Substitutions in a nanobody directed at a GreA/GreB domain protein

The target was a transcription elongation factor GreA/GreB domain protein, with the sequence: METKSLSLSKSDFKLLKEHLEKSNMSAYNKEKLQAELKAATIYTEEELPSDVVCLKSEARIANVKTGKEFTFKLVMPEEANIKAQKVSVFAPIGIALFGYRTGDSINWEMPDGIQEFKILEVNRL

The starting binder was a nanobody (VHH), with the sequence: EVQLVESGGGLVQPGRSLTLSCAASGFDFSDSSMGWYRQAPGKQRELVAAIRETTPNYADSVKGRFTISRDNAKNSIYLQMNSLRPEDTALYYCARVDIFLKPNELPYWGQGTQVTVSS

Folding the sequences together gives this model.
């Protein structure tokens, strides 16, 4: 497995690290996220690249195997609303994408198995 | 309207087996990934097993002991639970898997079926 270097603001890094410590994620995902956080590049809010999936960003992604596309905004759990395409950062897909950039592909173990997604576009709002 | 009806729970001794069933309606069952979840007293609801089409996926704690299967003609999923342990004691629910929601946020649940494993 190739380890990608995540791009994270300081606050986003703290969120993910706390989630990793408290969550009941699979061994596959836990090991992957641990390695990614260890290698992460930490930015100030102003310096975070515009194509990084982060809180309040809108991401367009595709399932690599099926080609099916999804577009949603990443939000805190309190703001989540699937009908409004607002997805919690802590939902399976949210954690999988957090800190990745346009053009990246990610493998993540979803409840129904490992799936691969490609990030097609990120808009910071 | 989405409906999920779990059955097959009971009181069993450690080491024994049970089969759970879930009948689903109100959505396109065959095009959905389905899962079994459980909630022990004082704990959050957690994934036990899920099935995409015919491919299963299991939580680490149940691998090798539990088997999920589905019957699209009957809009049903099943959970064969072997070598049951006291730690498997929980209220068991089926649900449609949704990668955009945490388990506690899934919108449709049945009443669940209780599994109690005790000496």
């Amino acid at each position: 497995m190739e380890t990608k270097s995540l791009s994270l603001s300081k606050s986003d890094f703290k969120l993910l690290k706390e989630h990793l410590e408290k969550s009941n994620m699979s061994a596959y995902n836990k090991e992957k996220l641990q390695a990614e956080l260890k290698a992460a590049t930490i930015y100030t809010e102003e310096e975070l690249p515009s194509d990084v999936v982060c809180l309040k960003s809108e991401a367009r992604i595709a399932n690599v195997k099926t080609g099916k596309e999804f577009t949603f905004k990443l939000v805190m759990p309190e703001e989540a609303n699937i009908k409004a395409q607002k997805v919690s950062v802590f939902a399976p897909i949210g954690i999988a994408l957090f800190g990745y950039r346009t053009g990246d592909s990610i493998n993540w173990e979803m409840p129904d198995g490992i799936q691969e997604f490609k990030i097609l576009e990120v808009n910071r709002l | 309207e989405v409906q999920l009806v779990e059955s097959g729970g009971g009181l069993v001794q450690p080491g024994r087996s049970l089969t759970l069933s879930c009948a689903a309606s109100g959505f396109d069952f065959s095009d959905s990934s389905m899962g079994w979840y459980r909630q022990a007293p004082g704990k959050q609801r957690e994934l036990v097993a899920a099935i995409r089409e015919t491919t299963p996926n299991y939580a680490d704690s149940v691998k090798g002991r539990f088997t999920i299967s589905r019957d699209n003609a009957k809009n049903s999923i099943y959970l064969q639970m072997n070598s049951l342990r006291p730690e498997d004691t929980a209220l068991y629910y089926c649900a449609r898997v949704d990668i955009f929601l945490k388990p506690n946020e899934l919108p449709y649940w049945g009443q669940g079926t209780q599994v109690t494993v005790s000496s």

The site had two main parts. A target loop containing P111, the acidic D112 and G113 was surrounded by binder residues S33, L47, A50, R52, N57 and V97. A hydrophobic surface, including target F70, F72, I82, V87, F90, I93 and F117, met residues 99 to 102 of the binder's third complementarity-determining region (CDR3). Residues are numbered sequentially along each chain, without an antibody numbering scheme. All structures and binding changes described here were computed predictions, and none was measured.

1. N57L in CDR2, compared with the starting design as the first incumbent, was predicted to reduce affinity sharply. Binder N57 had formed a hydrogen bond to the backbone of target P111 and rested against D112 and G113. Leucine is similar in size but lacks the amide, so loss of that bond was a plausible cause, although the variant could not be placed reliably on the target.

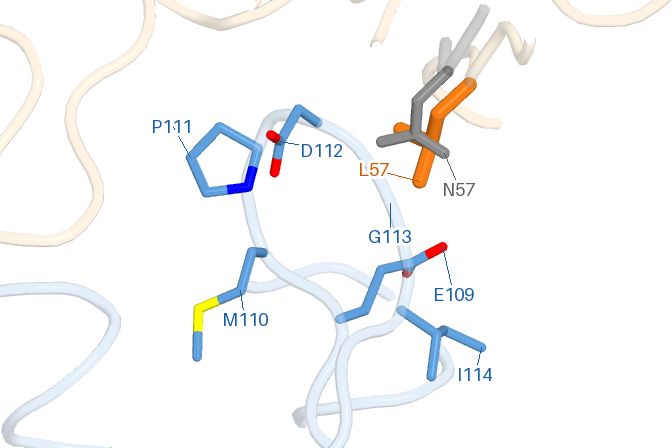
N57L is shown beside target residues E109 to I114, with the old side chain in gray, the new one in orange and the target's residues in blue. In every panel, a dashed line is a polar contact in that particular model; only those that persist from model to model count as bonds in the text.

2. With R52Y in CDR2, the binder was expected to grip the target far less well. R52 had made a salt bridge with target D112, hydrogen-bonded to its backbone and touched Q115. No dependable complex emerged, but a neutral tyrosine could not have supplied the same charge pairing.

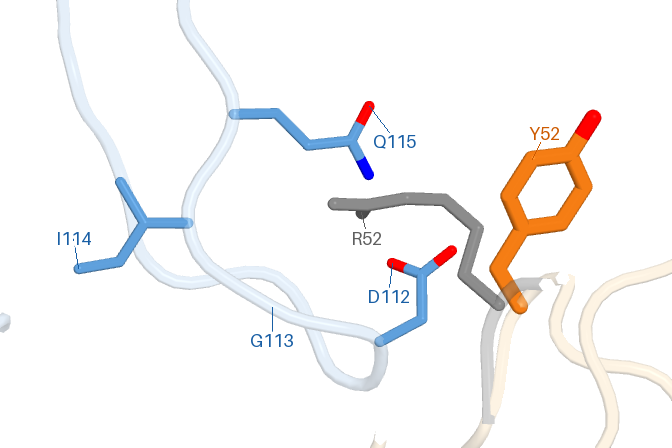
R52Y, laid onto the earlier design's pose, is shown with target D112, G113, I114 and Q115.

3. The N57Y variant gave a large predicted loss of affinity. Its binding geometry was uncertain. Tyrosine can form hydrogen bonds, but its hydroxyl lies much farther out than the asparagine amide and was probably ill placed for the backbone of target P111.

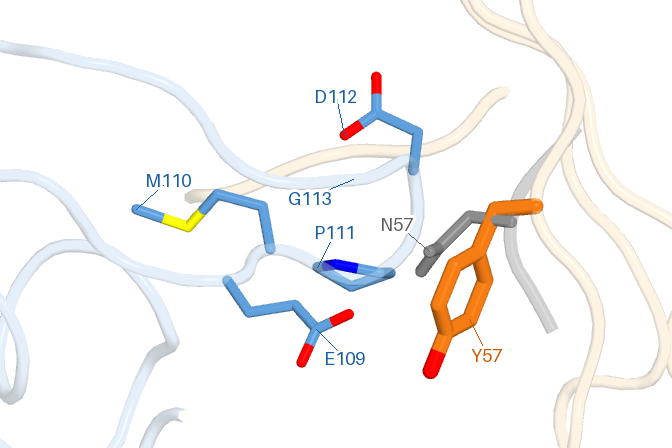
N57Y is shown with target residues E109 to G113.

4. With T55G/N57S installed, the design was predicted to be a much inferior binder, and it had no well-defined position on the target. Binder T55 had made no persistent contact. Serine at 57 may have been too short to reach target P111, or glycine may have loosened CDR2, but this round could not separate the two effects.

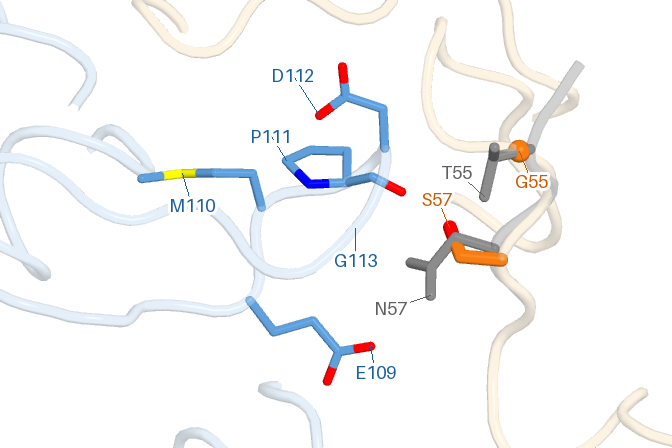
T55G/N57S, superimposed on the earlier design's pose, is shown with target residues E109 to G113.

5. S33V/V97W was predicted to reduce affinity relative to the incumbent. Binder S33, in CDR1, had hydrogen-bonded to target D112, while binder V97 lay against target P111 and D112. The new contacts could not be established. Losing the hydroxyl beside a carboxylate and crowding the loop with tryptophan were both possible causes.

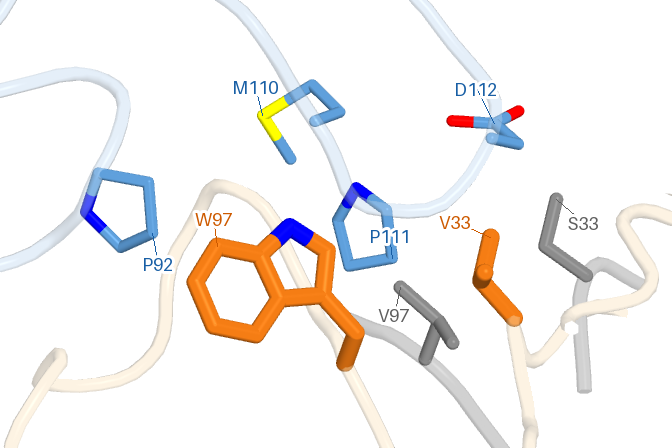
S33V/V97W is shown with target P92, M110, P111 and D112.

6. With F100V, the binder's modelled grip on the target was far weaker. F100 had nestled among target F70, F72, V87 and I93. The variant yielded no trustworthy complex, but because valine is also nonpolar, the result suggested that this cluster needed the reach or flat face of the ring.

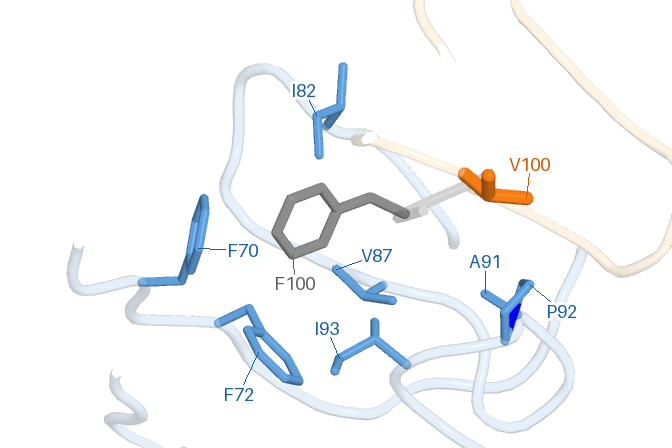
F100V is shown among target residues including F70, F72, V87 and I93.

7. The P56T/L101R variant showed a predicted loss of affinity, and its placement was unresolved. Binder L101 had touched target I82, whereas binder P56 had no lasting contact. Proline restricts the backbone, so replacing it could have disturbed the neighbouring N57, although neither substitution was tested alone.

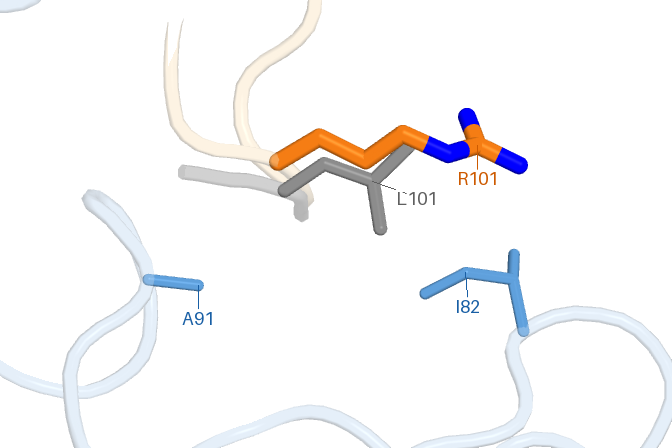
L101R, from the P56T/L101R pair, is shown with target I82 and A91.

8. With D28T/L101R installed, the design was predicted to be a superior binder, and it became the incumbent, carrying both substitutions forward. R101 lay against target I82 as leucine had, presumably through its aliphatic stem. Binder position 28, in CDR1, made no sustained contact before or after, so the contacts did not explain the gain. Arginine at 101 was at least tolerable here, which cast suspicion on P56T in the previous round.

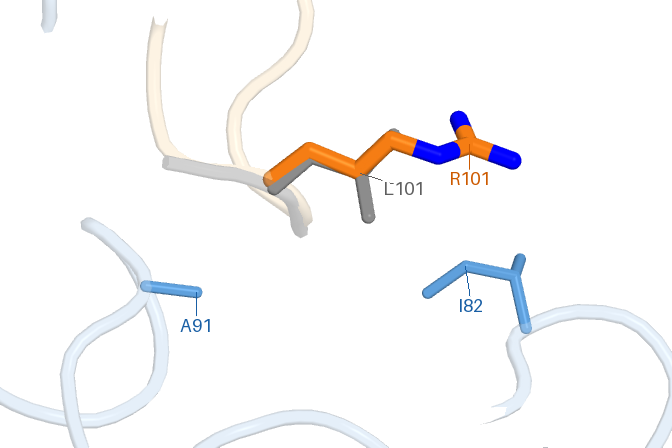
L101R, from the D28T/L101R pair, is shown with target I82 and A91.

9. R52Y/I99F, set against the new incumbent, was predicted to lower affinity greatly. Binder R52 had engaged target D112, while binder I99 had shared a backbone-to-backbone hydrogen bond with target I93 and fitted against I93, M110 and F117. No reliable bound structure was obtained. Since R52Y had already been damaging alone, little could be inferred about phenylalanine at 99.

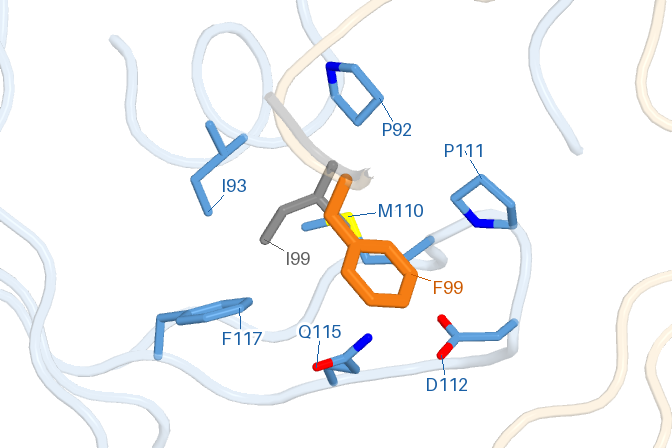
I99F, with the variant laid onto the earlier design's pose, is shown among target residues including I93, M110 and F117.

10. With K102L, the binder was predicted to grip the target far better, and this variant became the incumbent. Lysine had touched only target F90, whereas leucine also reached P77 and A91. A branched, uncharged side chain probably suited this nonpolar patch better than a flexible, charged one. Framework residue E46 of the binder also recovered a hydrogen bond to target N24 that had been present in the starting design.

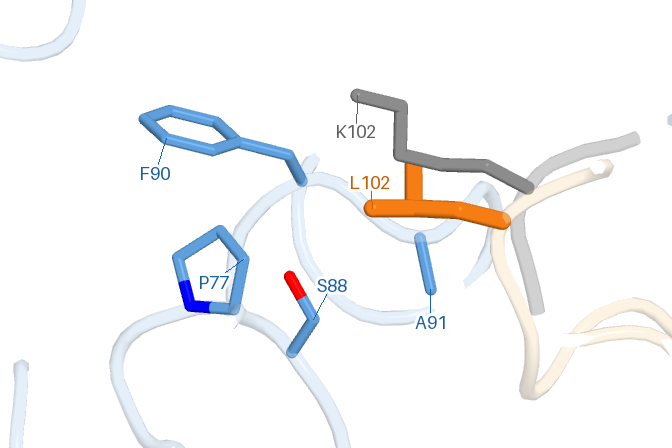
K102L is shown with target P77, S88, F90 and A91.

11. The N57K variant brought a large loss in computed affinity. In the incumbent, N57 hydrogen-bonded to both target E109 and the backbone of P111. Lysine formed a salt bridge with E109 and still touched G113, but gave up the P111 bond and the D112 contact. The bond from binder E46 to target N24 also disappeared. The new charge pair apparently could not replace the close fit of asparagine to the loop.

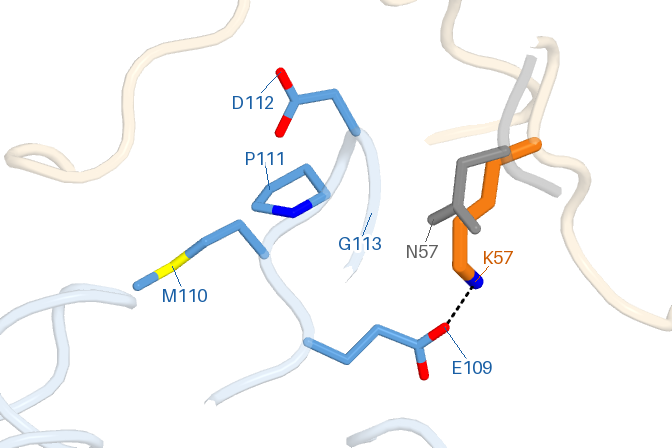
N57K is shown with target residues E109 to G113.

12. With A50I/N57S installed, the design was expected to be a far poorer binder, and its contacts could not be assigned with confidence. Binder A50, in CDR2, had sat against target D112, where isoleucine may have been too bulky. Serine may also have failed to reproduce the hydrogen bonds of N57, so the blame could not be apportioned.

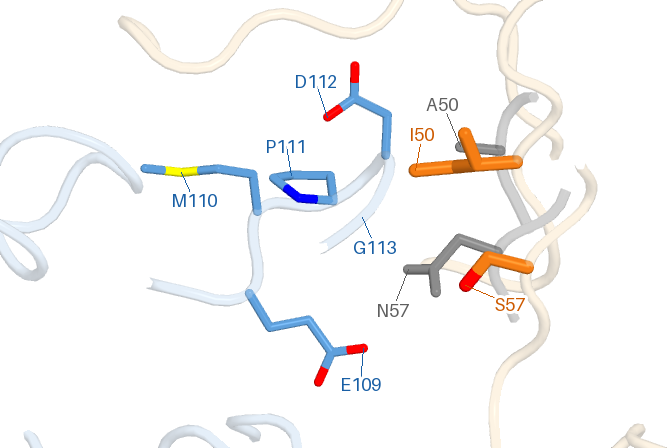
A50I/N57S is shown with target residues E109 to G113.

13. L102Y, compared with the incumbent, was predicted to weaken affinity severely. Tyrosine kept the contact with target F90 and reached H19, but no longer met P77 or A91. The longer, more polar side chain seemed unable to settle into the patch that leucine had occupied.

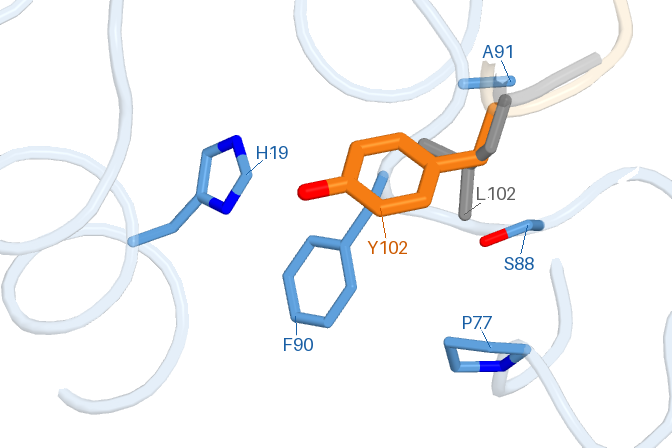
L102Y is shown with target H19, P77, S88, F90 and A91.

14. With T55S, the predicted grip was about the same, and the incumbent was retained. Neither threonine nor serine at this CDR2 position touched the target consistently. The hydrogen bond between binder E46 and target N24 was lost at no evident cost, which suggested that it had mattered little in rounds 10 and 11.

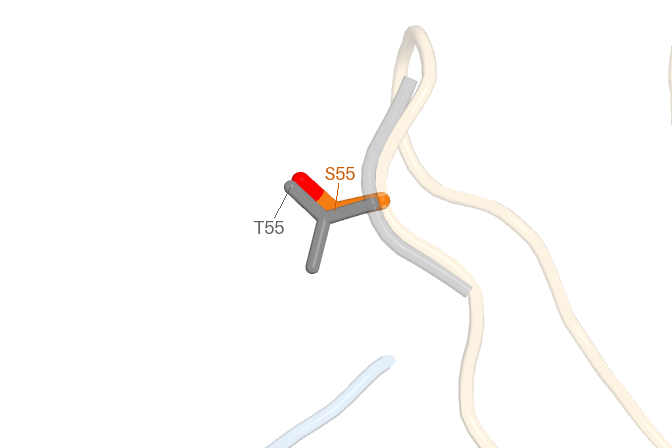
T55S is shown with no target residue near enough to be drawn.

15. The V97R variant produced a large predicted loss of affinity and no credible bound arrangement. Although arginine might in principle pair with target D112, valine had fitted against both P111 and D112. As with tryptophan in round 5, there was probably too little room for a large side chain.

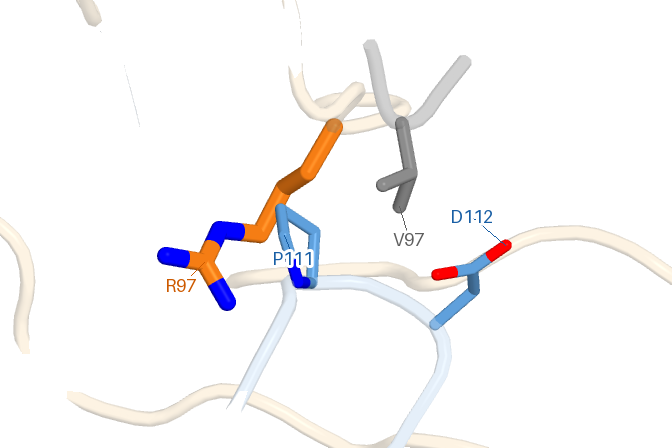
V97R is shown with target P111 and D112.

The best design overall was the incumbent from round 10, carrying D28T/L101R/K102L. It was predicted to bind far better than the starting design, with moderate confidence in the modelled interface.

Its sequence was: EVQLVESGGGLVQPGRSLTLSCAASGFTFSDSSMGWYRQAPGKQRELVAAIRETTPNYADSVKGRFTISRDNAKNSIYLQMNSLRPEDTALYYCARVDIFRLPNELPYWGQGTQVTVSS

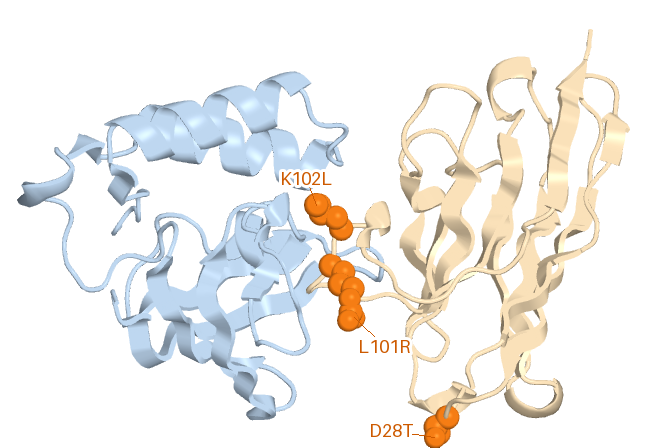
The whole final complex is shown with the target in pale blue, the binder in pale orange and the side chains changed by D28T/L101R/K102L as orange spheres.

Around the target's P111 to G113 loop, the predictions favoured precise polar contacts and compact neighbours. Binder N57 bonded to the loop backbone, binder R52 paired with target D112, and every variant that replaced either fared much worse. The binder's small S33, A50 and V97 also appeared worth keeping, although only position 97 was tested alone.

On the hydrophobic surface, the predictions favoured nonpolar side chains of matching shape: binder F100 against target F70, F72, V87 and I93, and binder L102 against target P77, F90 and A91. Binder I99 contributed further packing, position 101 accommodated leucine or arginine, and position 55 accepted threonine or serine. The predictions argued against removing the amide at 57 or the charge at 52, adding bulk beside target D112, shrinking the side chain at 100, and placing lysine or tyrosine at 102.